The target was a CinA C-terminal domain-containing protein, possibly a single domain of it.

Target sequence: MNSPAADIVRLLTVRGETLAVAESLTGGLVAAEVTTVPGASKAFRGAVTAYATELKHRLLGVDITLLEQHGAVNPQVAAEMAAGVRKALGADWGIATTGVAGPDEQDGQPVGTVFVALDGPFRPDSGSAGGGKVEALRLNGSRAEIRMESVRSVLALLREELAGEHGGNERAQDTEQNGGF

Starting minibinder sequence: MRRGRIRLPIEIEPLGGGRAVFRMRFDYSDDDDDDDDRLLSVVATYDVPESEVERQIEENLDWAREMVEWRRRR

Predicted structure:
Amino acid sequence: MNSPAADIVRLLTVRGETLAVAESLTGGLVAAEVTTVPGASKAFRGAVTAYATELKHRLLGVDITLLEQHGAVNPQVAAEMAAGVRKALGADWGIATTGVAGPDEQDGQPVGTVFVALDGPFRPDSGSAGGGKVEALRLNGSRAEIRMESVRSVLALLREELAGEHGGNERAQDTEQNGGF
Amino acid sequence: MRRGRIRLPIEIEPLGGGRAVFRMRFDYSDDDDDDDDRLLSVVATYDVPESEVERQIEENLDWAREMVEWRRRR
């Protein structure tokens, strides 16, 4: 069984599509995992580590009022990071991670609170208007364990989308996702 | 205006020594749309004292409701 990163690179390459990554708590670990795959440059455009809260606005266009009111550990922030990095790097898909790896709480959120998000060319009539898919996670473990589980979770979210929920082998009913607007 | 679908598997696995693994996955999708598009998943997985399991259930269901309310406004 292939790693999620290997499946993602393969599926994106077959589809002729690209990926951009935005990271906060994971600090570059998502990008590092994707780039372990030989041939990753065919699919992976790049990553932004927007670690400081203000850089989420400056680099990724996350709404400044949202950041001022709720801080960075918020599901809307994650969704906007994914959409922002997708736009900034010109990729077909964007994924994002933000959360609290510890040891201290952050932005009113307990350690282990993580949001991961996905934005991309979903089916034309699905929930594209409000932007993408989000997983809200509550985890425990060390700082390292929380960061690595965040990596696994966001990659699993993307892999599921690229493979389709029905197993991804039957393409007869759906429009091909190669820039399907 | 929209009504979402909610799916609630909660599992408690005893570990011995007075501890258990709490697992919850709470998926939300828009029931006016195709079927299998999950807009939000709320996931909790952690090791807790068995004495805290009931409190963890209540707190995580409250958190999931908060996340669903956020998603519905979008």

All structures and effects on binding were computed predictions, not measurements.

The first variant made two substitutions in the binder's fourth strand: S to T at position 41 and A to V at position 44. The predicted outcome was a large decline from the template, the best design so far. S41 had formed backbone hydrogen bonds with target V134 and A136 and rested against E135, while A44 had grazed target R138. The variant could not be placed reliably on the target, and neither substitution could be blamed individually.

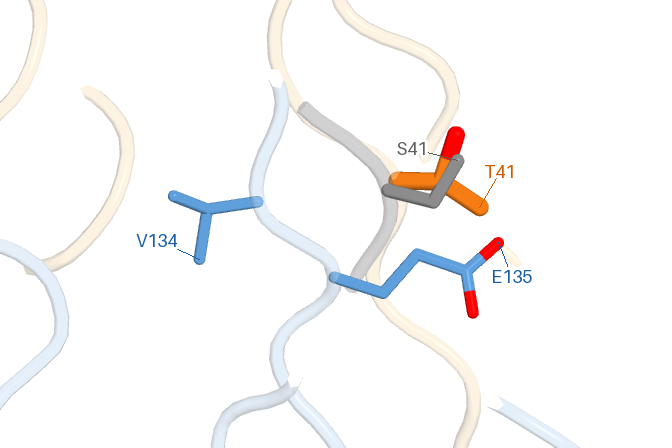
S to T at binder position 41 is shown near target V134 and E135, with the old side chain gray, the new one orange and target residues blue. These views use one predicted model apiece and draw its polar contacts as dashes; the text counts only contacts that most of the models share.

Benchmarked against the template, A to W at position 44 ranked far lower for predicted binding. The tryptophan lay against target A136 instead of R138, and the binder docked differently. The original arrangement probably had no room for so large a ring.

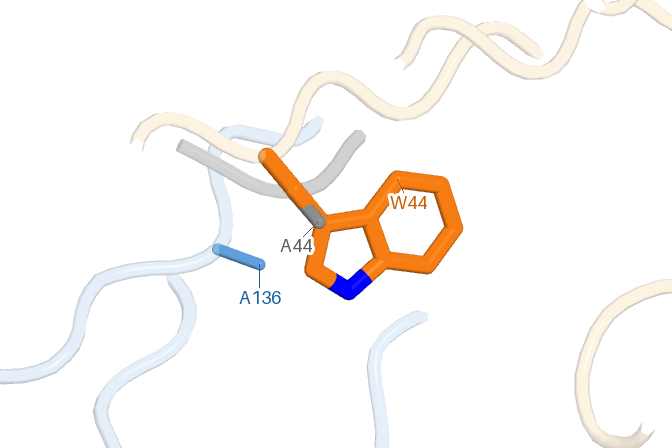
A to W at position 44 is shown near target A136, with the old binder superimposed on the new pose.

The binder with M to F at position 67, in its first helix, was predicted to underperform the template. Methionine had nestled against target P75, F115 and A136, whereas phenylalanine met Q76 in a different pose. A flexible chain may have suited this hydrophobic patch better than a rigid ring.

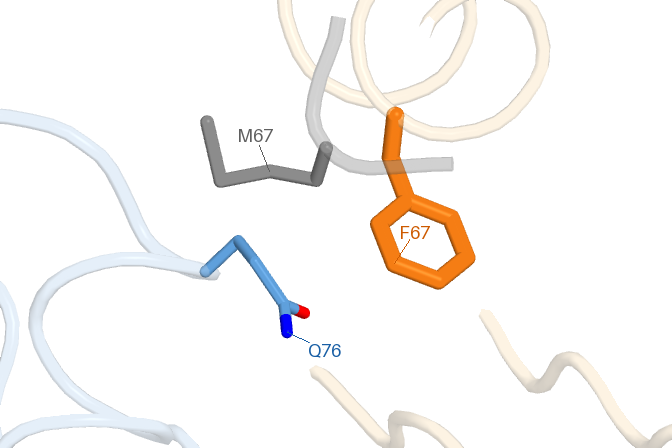
M to F at position 67 is shown near target Q76, with the old binder superimposed on the new pose.

Two substitutions were made in the fourth strand: V to T at position 43 and D to S at position 47. Predicted binding fell sharply. V43 had paired its backbone with target A136 and R138 and touched L137, while D47 had made a backbone hydrogen bond to target N140. No dependable complex emerged. A hydroxyl beside L137 may have been unfavorable, but the two effects were not separated.

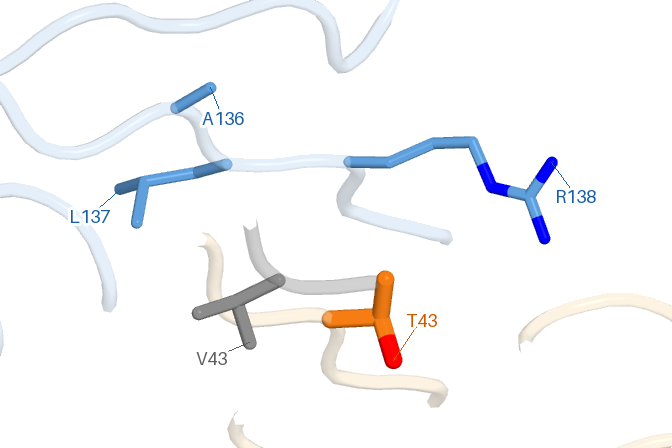
V to T at position 43 is shown with target A136, L137 and R138.

Compared with the template, L to M at position 40, in the same strand, ranked far lower for predicted binding. Leucine had sat against target V134, but methionine only brushed V134 and A136. Binder V42 also lost target A136, and binder W70 lost V134, suggesting that branched leucine had supported a whole hydrophobic cluster.

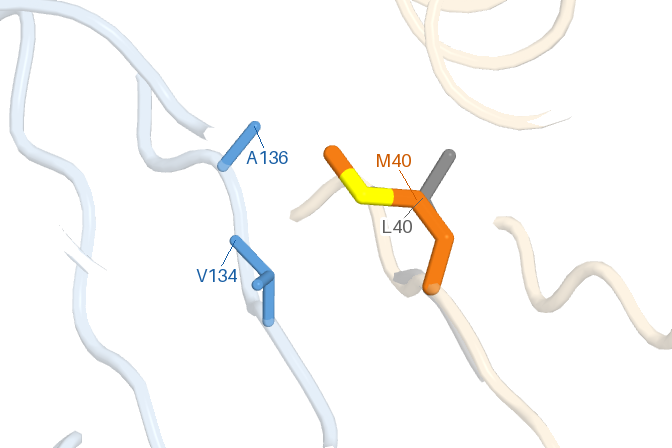
L to M at position 40 is shown with target V134 and A136.

The binder with D to N at position 35 and R to S at position 74, both in loops, was predicted to outbind the template and replaced it. Position 35 had no persistent target contact in either form. Position 74 traded a hydrogen bond with target Q76 for a slight touch, and binder D37 gained a salt bridge with target R123. These contacts did not clearly explain the gain or assign it to either substitution.

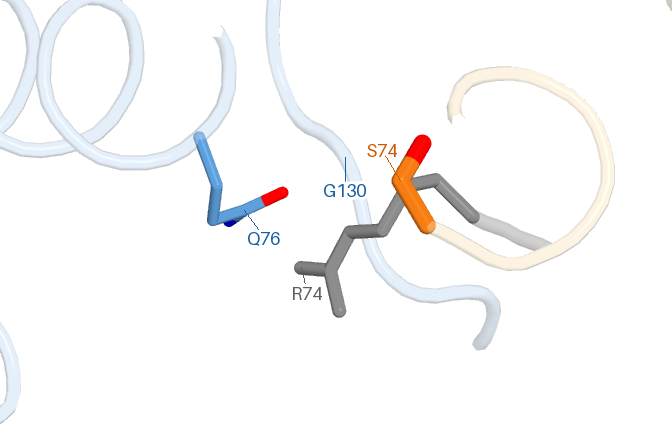
R to S at position 74 is shown with target Q76 and G130.

A substitution was made in the fourth strand: Y to L at position 46. The predicted outcome was an improvement, and this variant became the template. Like tyrosine, leucine lay against target R138, L139 and N140, but the pose shifted and binder D37 switched its salt bridge from target R123 to K133. The smaller hydrophobic side chain may have let the strand settle more comfortably.

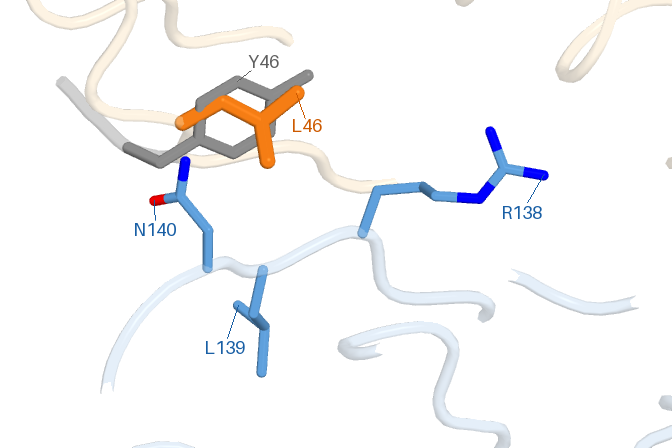
Y to L at position 46 is shown with target R138, L139 and N140.

Benchmarked against this template, a variant with D to A at loop position 33 and S to T at position 41 ranked lower for predicted binding. Alanine lost the aspartate's hydrogen bond to the backbone of target G127. Threonine kept the serine's contacts with target V134, E135 and A136, although the pose shifted.

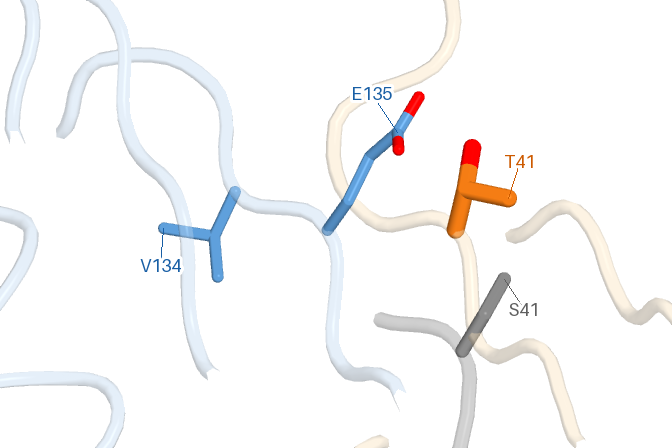
S to T at position 41 is shown with target V134 and E135.

The binder with only D to A at position 33 roughly matched the template in predicted binding and was not retained. Alanine merely skimmed target D125 and G127, so the lost hydrogen bond appeared dispensable. This implicated T41 in the preceding decline, perhaps because its extra methyl group disturbed the paired strands.

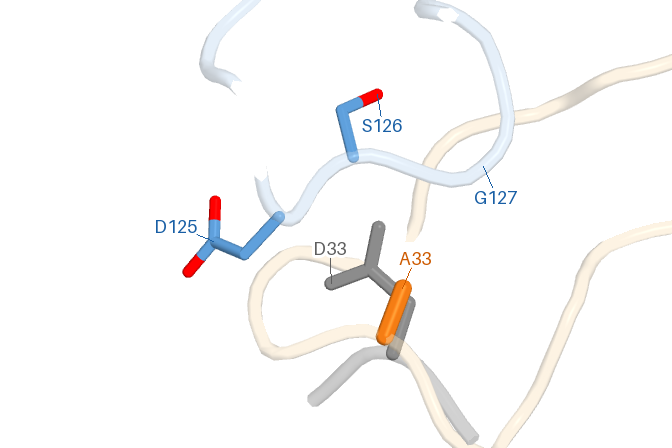
D to A at position 33 is shown with target D125, S126 and G127.

Two loop substitutions were made: D to V at position 34 and S to R at position 74. Predicted binding was essentially unchanged, and the template stood. Valine lightly touched target D125, where aspartate had made no lasting contact. Arginine again hydrogen-bonded to target Q76 and leaned against it, without evident benefit.

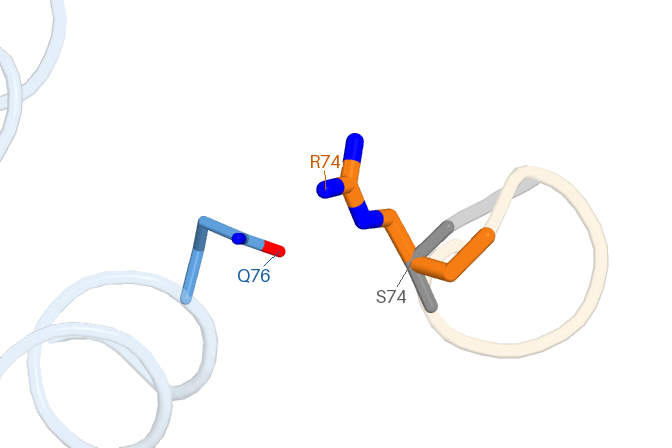
S to R at position 74 is shown with target Q76.

On its own, D to V at position 34 ranked about equally with the template for predicted binding and was also set aside. Neither residue engaged the target consistently. Together with the preceding variant, this suggested that serine and arginine served similarly at position 74.

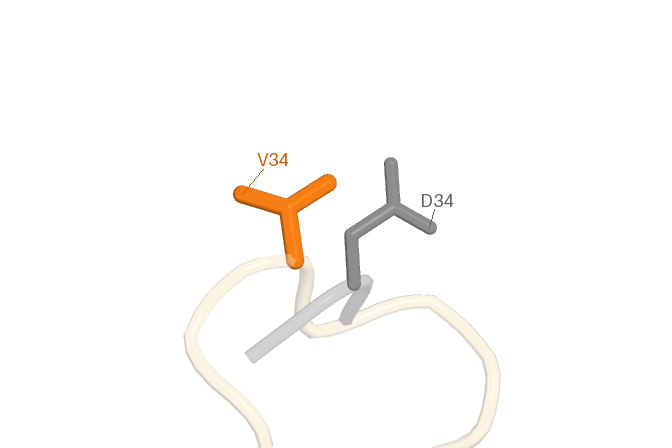
D to V at position 34 is shown, with no target residue near enough to be drawn.

The binder with L to S at position 46 was predicted to underperform the template by a wide margin. Leucine's contacts with target R138, L139 and N140 dwindled to a glancing one with N140. The pose shifted, binder V43 picked up target E135, and binder D37 lost its salt bridge to target K133. Serine was probably too small and polar for a surface that both tyrosine and leucine had covered.

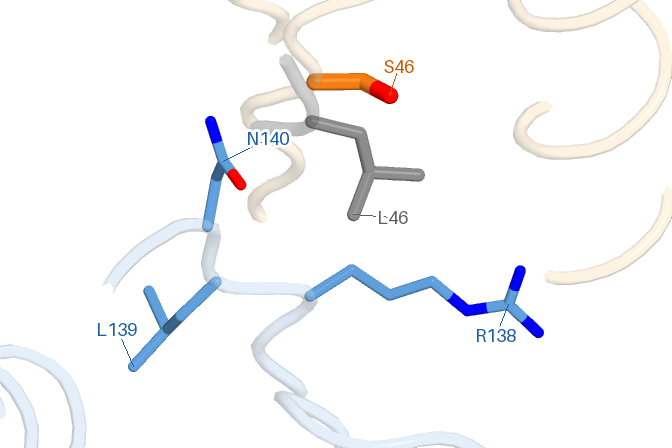
L to S at position 46 is shown with target R138, L139 and N140.

A substitution was made in the first helix: W to R at position 70. The predicted outcome was a decline. Tryptophan had covered target P75, Q76 and V134 and hydrogen-bonded to Q76. Arginine kept only P75 and hydrogen-bonded to target Q109. In the shifted pose, binder N60 and R71 gained hydrogen bonds to target R138 and Q76, respectively, but binder D37 lost target S126 and K133, and binder V42 lost A136. The new polar contacts apparently could not replace the broad indole ring.

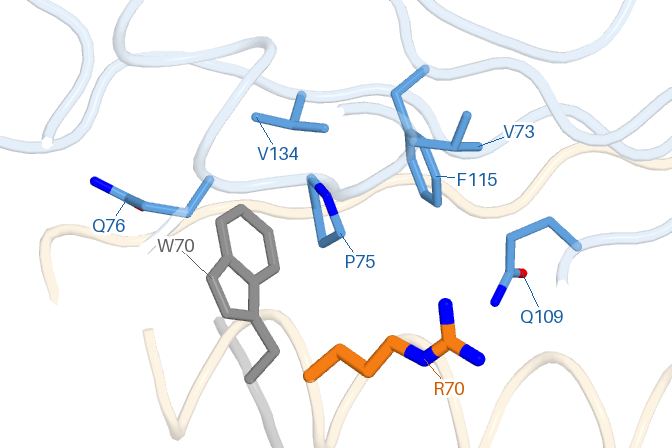
W to R at position 70 is shown with target V73, P75, Q76, Q109, F115 and V134.

Benchmarked against the template, D to E at position 47 ranked about equally for predicted binding and was not adopted. Both residues made the backbone hydrogen bond to target N140, which presumably depended little on side-chain length.

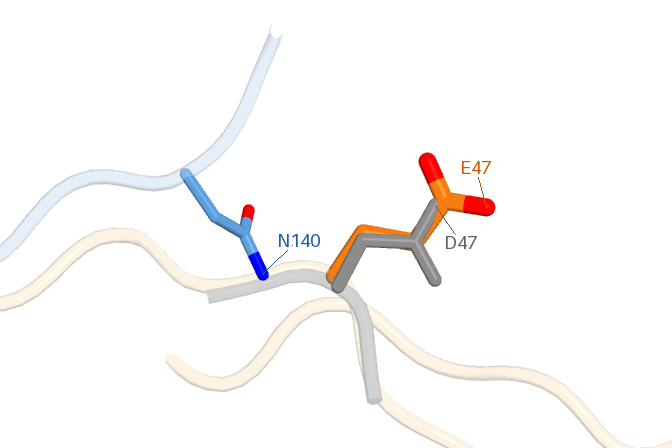
D to E at position 47 is shown with target N140.

The binder with V to A at position 48, in the fourth strand, was predicted to underperform the template greatly. Valine had made only marginal contact with target N140, yet the variant had no reliable docked position. That contact did not explain the loss; valine may instead have stabilized the binder's own strand.

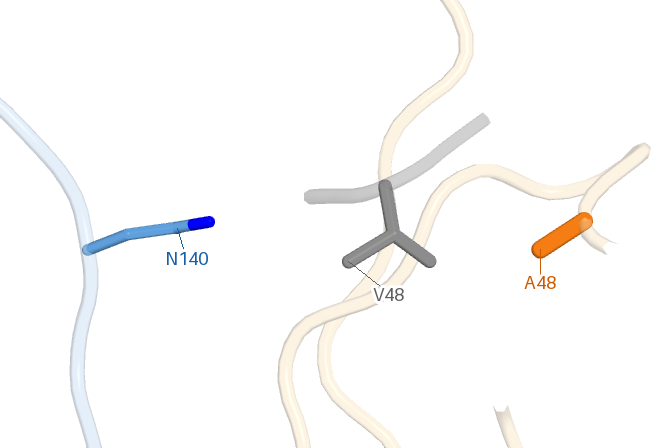
V to A at position 48 is shown near target N140, with the variant superimposed on the earlier design's pose.

The best design carried D to N at position 35, Y to L at position 46 and R to S at position 74. It had a confidently modelled interface and far better predicted binding than the starting design.

Final sequence: MRRGRIRLPIEIEPLGGGRAVFRMRFDYSDDDDDNDDRLLSVVATLDVPESEVERQIEENLDWAREMVEWRRRS

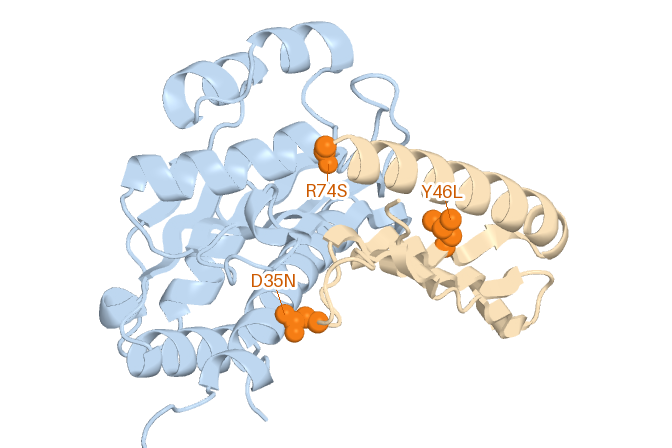
The final complex is shown with the target pale blue, the binder pale orange and side chains that differ from the start as orange spheres.

The predictions favored a binder whose strand, from L39 to D47, ran along target V134 to N140 and held it through backbone hydrogen bonds. Within that strand, they preferred branched leucine at 40, small serine at 41 and a medium-sized hydrophobic residue at 46, with valine kept at 48. V42 and V43 supplied further nonpolar contacts, and position 47 accepted either acidic residue.

On the helix, they favored flexible methionine at 67 and aromatic tryptophan at 70. Together with W63, which was never varied, these covered target P75, F115, V134 and A136. Binder R25, D37 and R38, also unvaried, formed salt bridges with target E135, K133 and E160, respectively, while loop positions 33, 34 and 74 tolerated the substitutions tried. The predictions argued against added bulk at 41 or 44, methionine at 40, a rigid ring at 67, much smaller side chains at 46 or 48, and arginine at 70.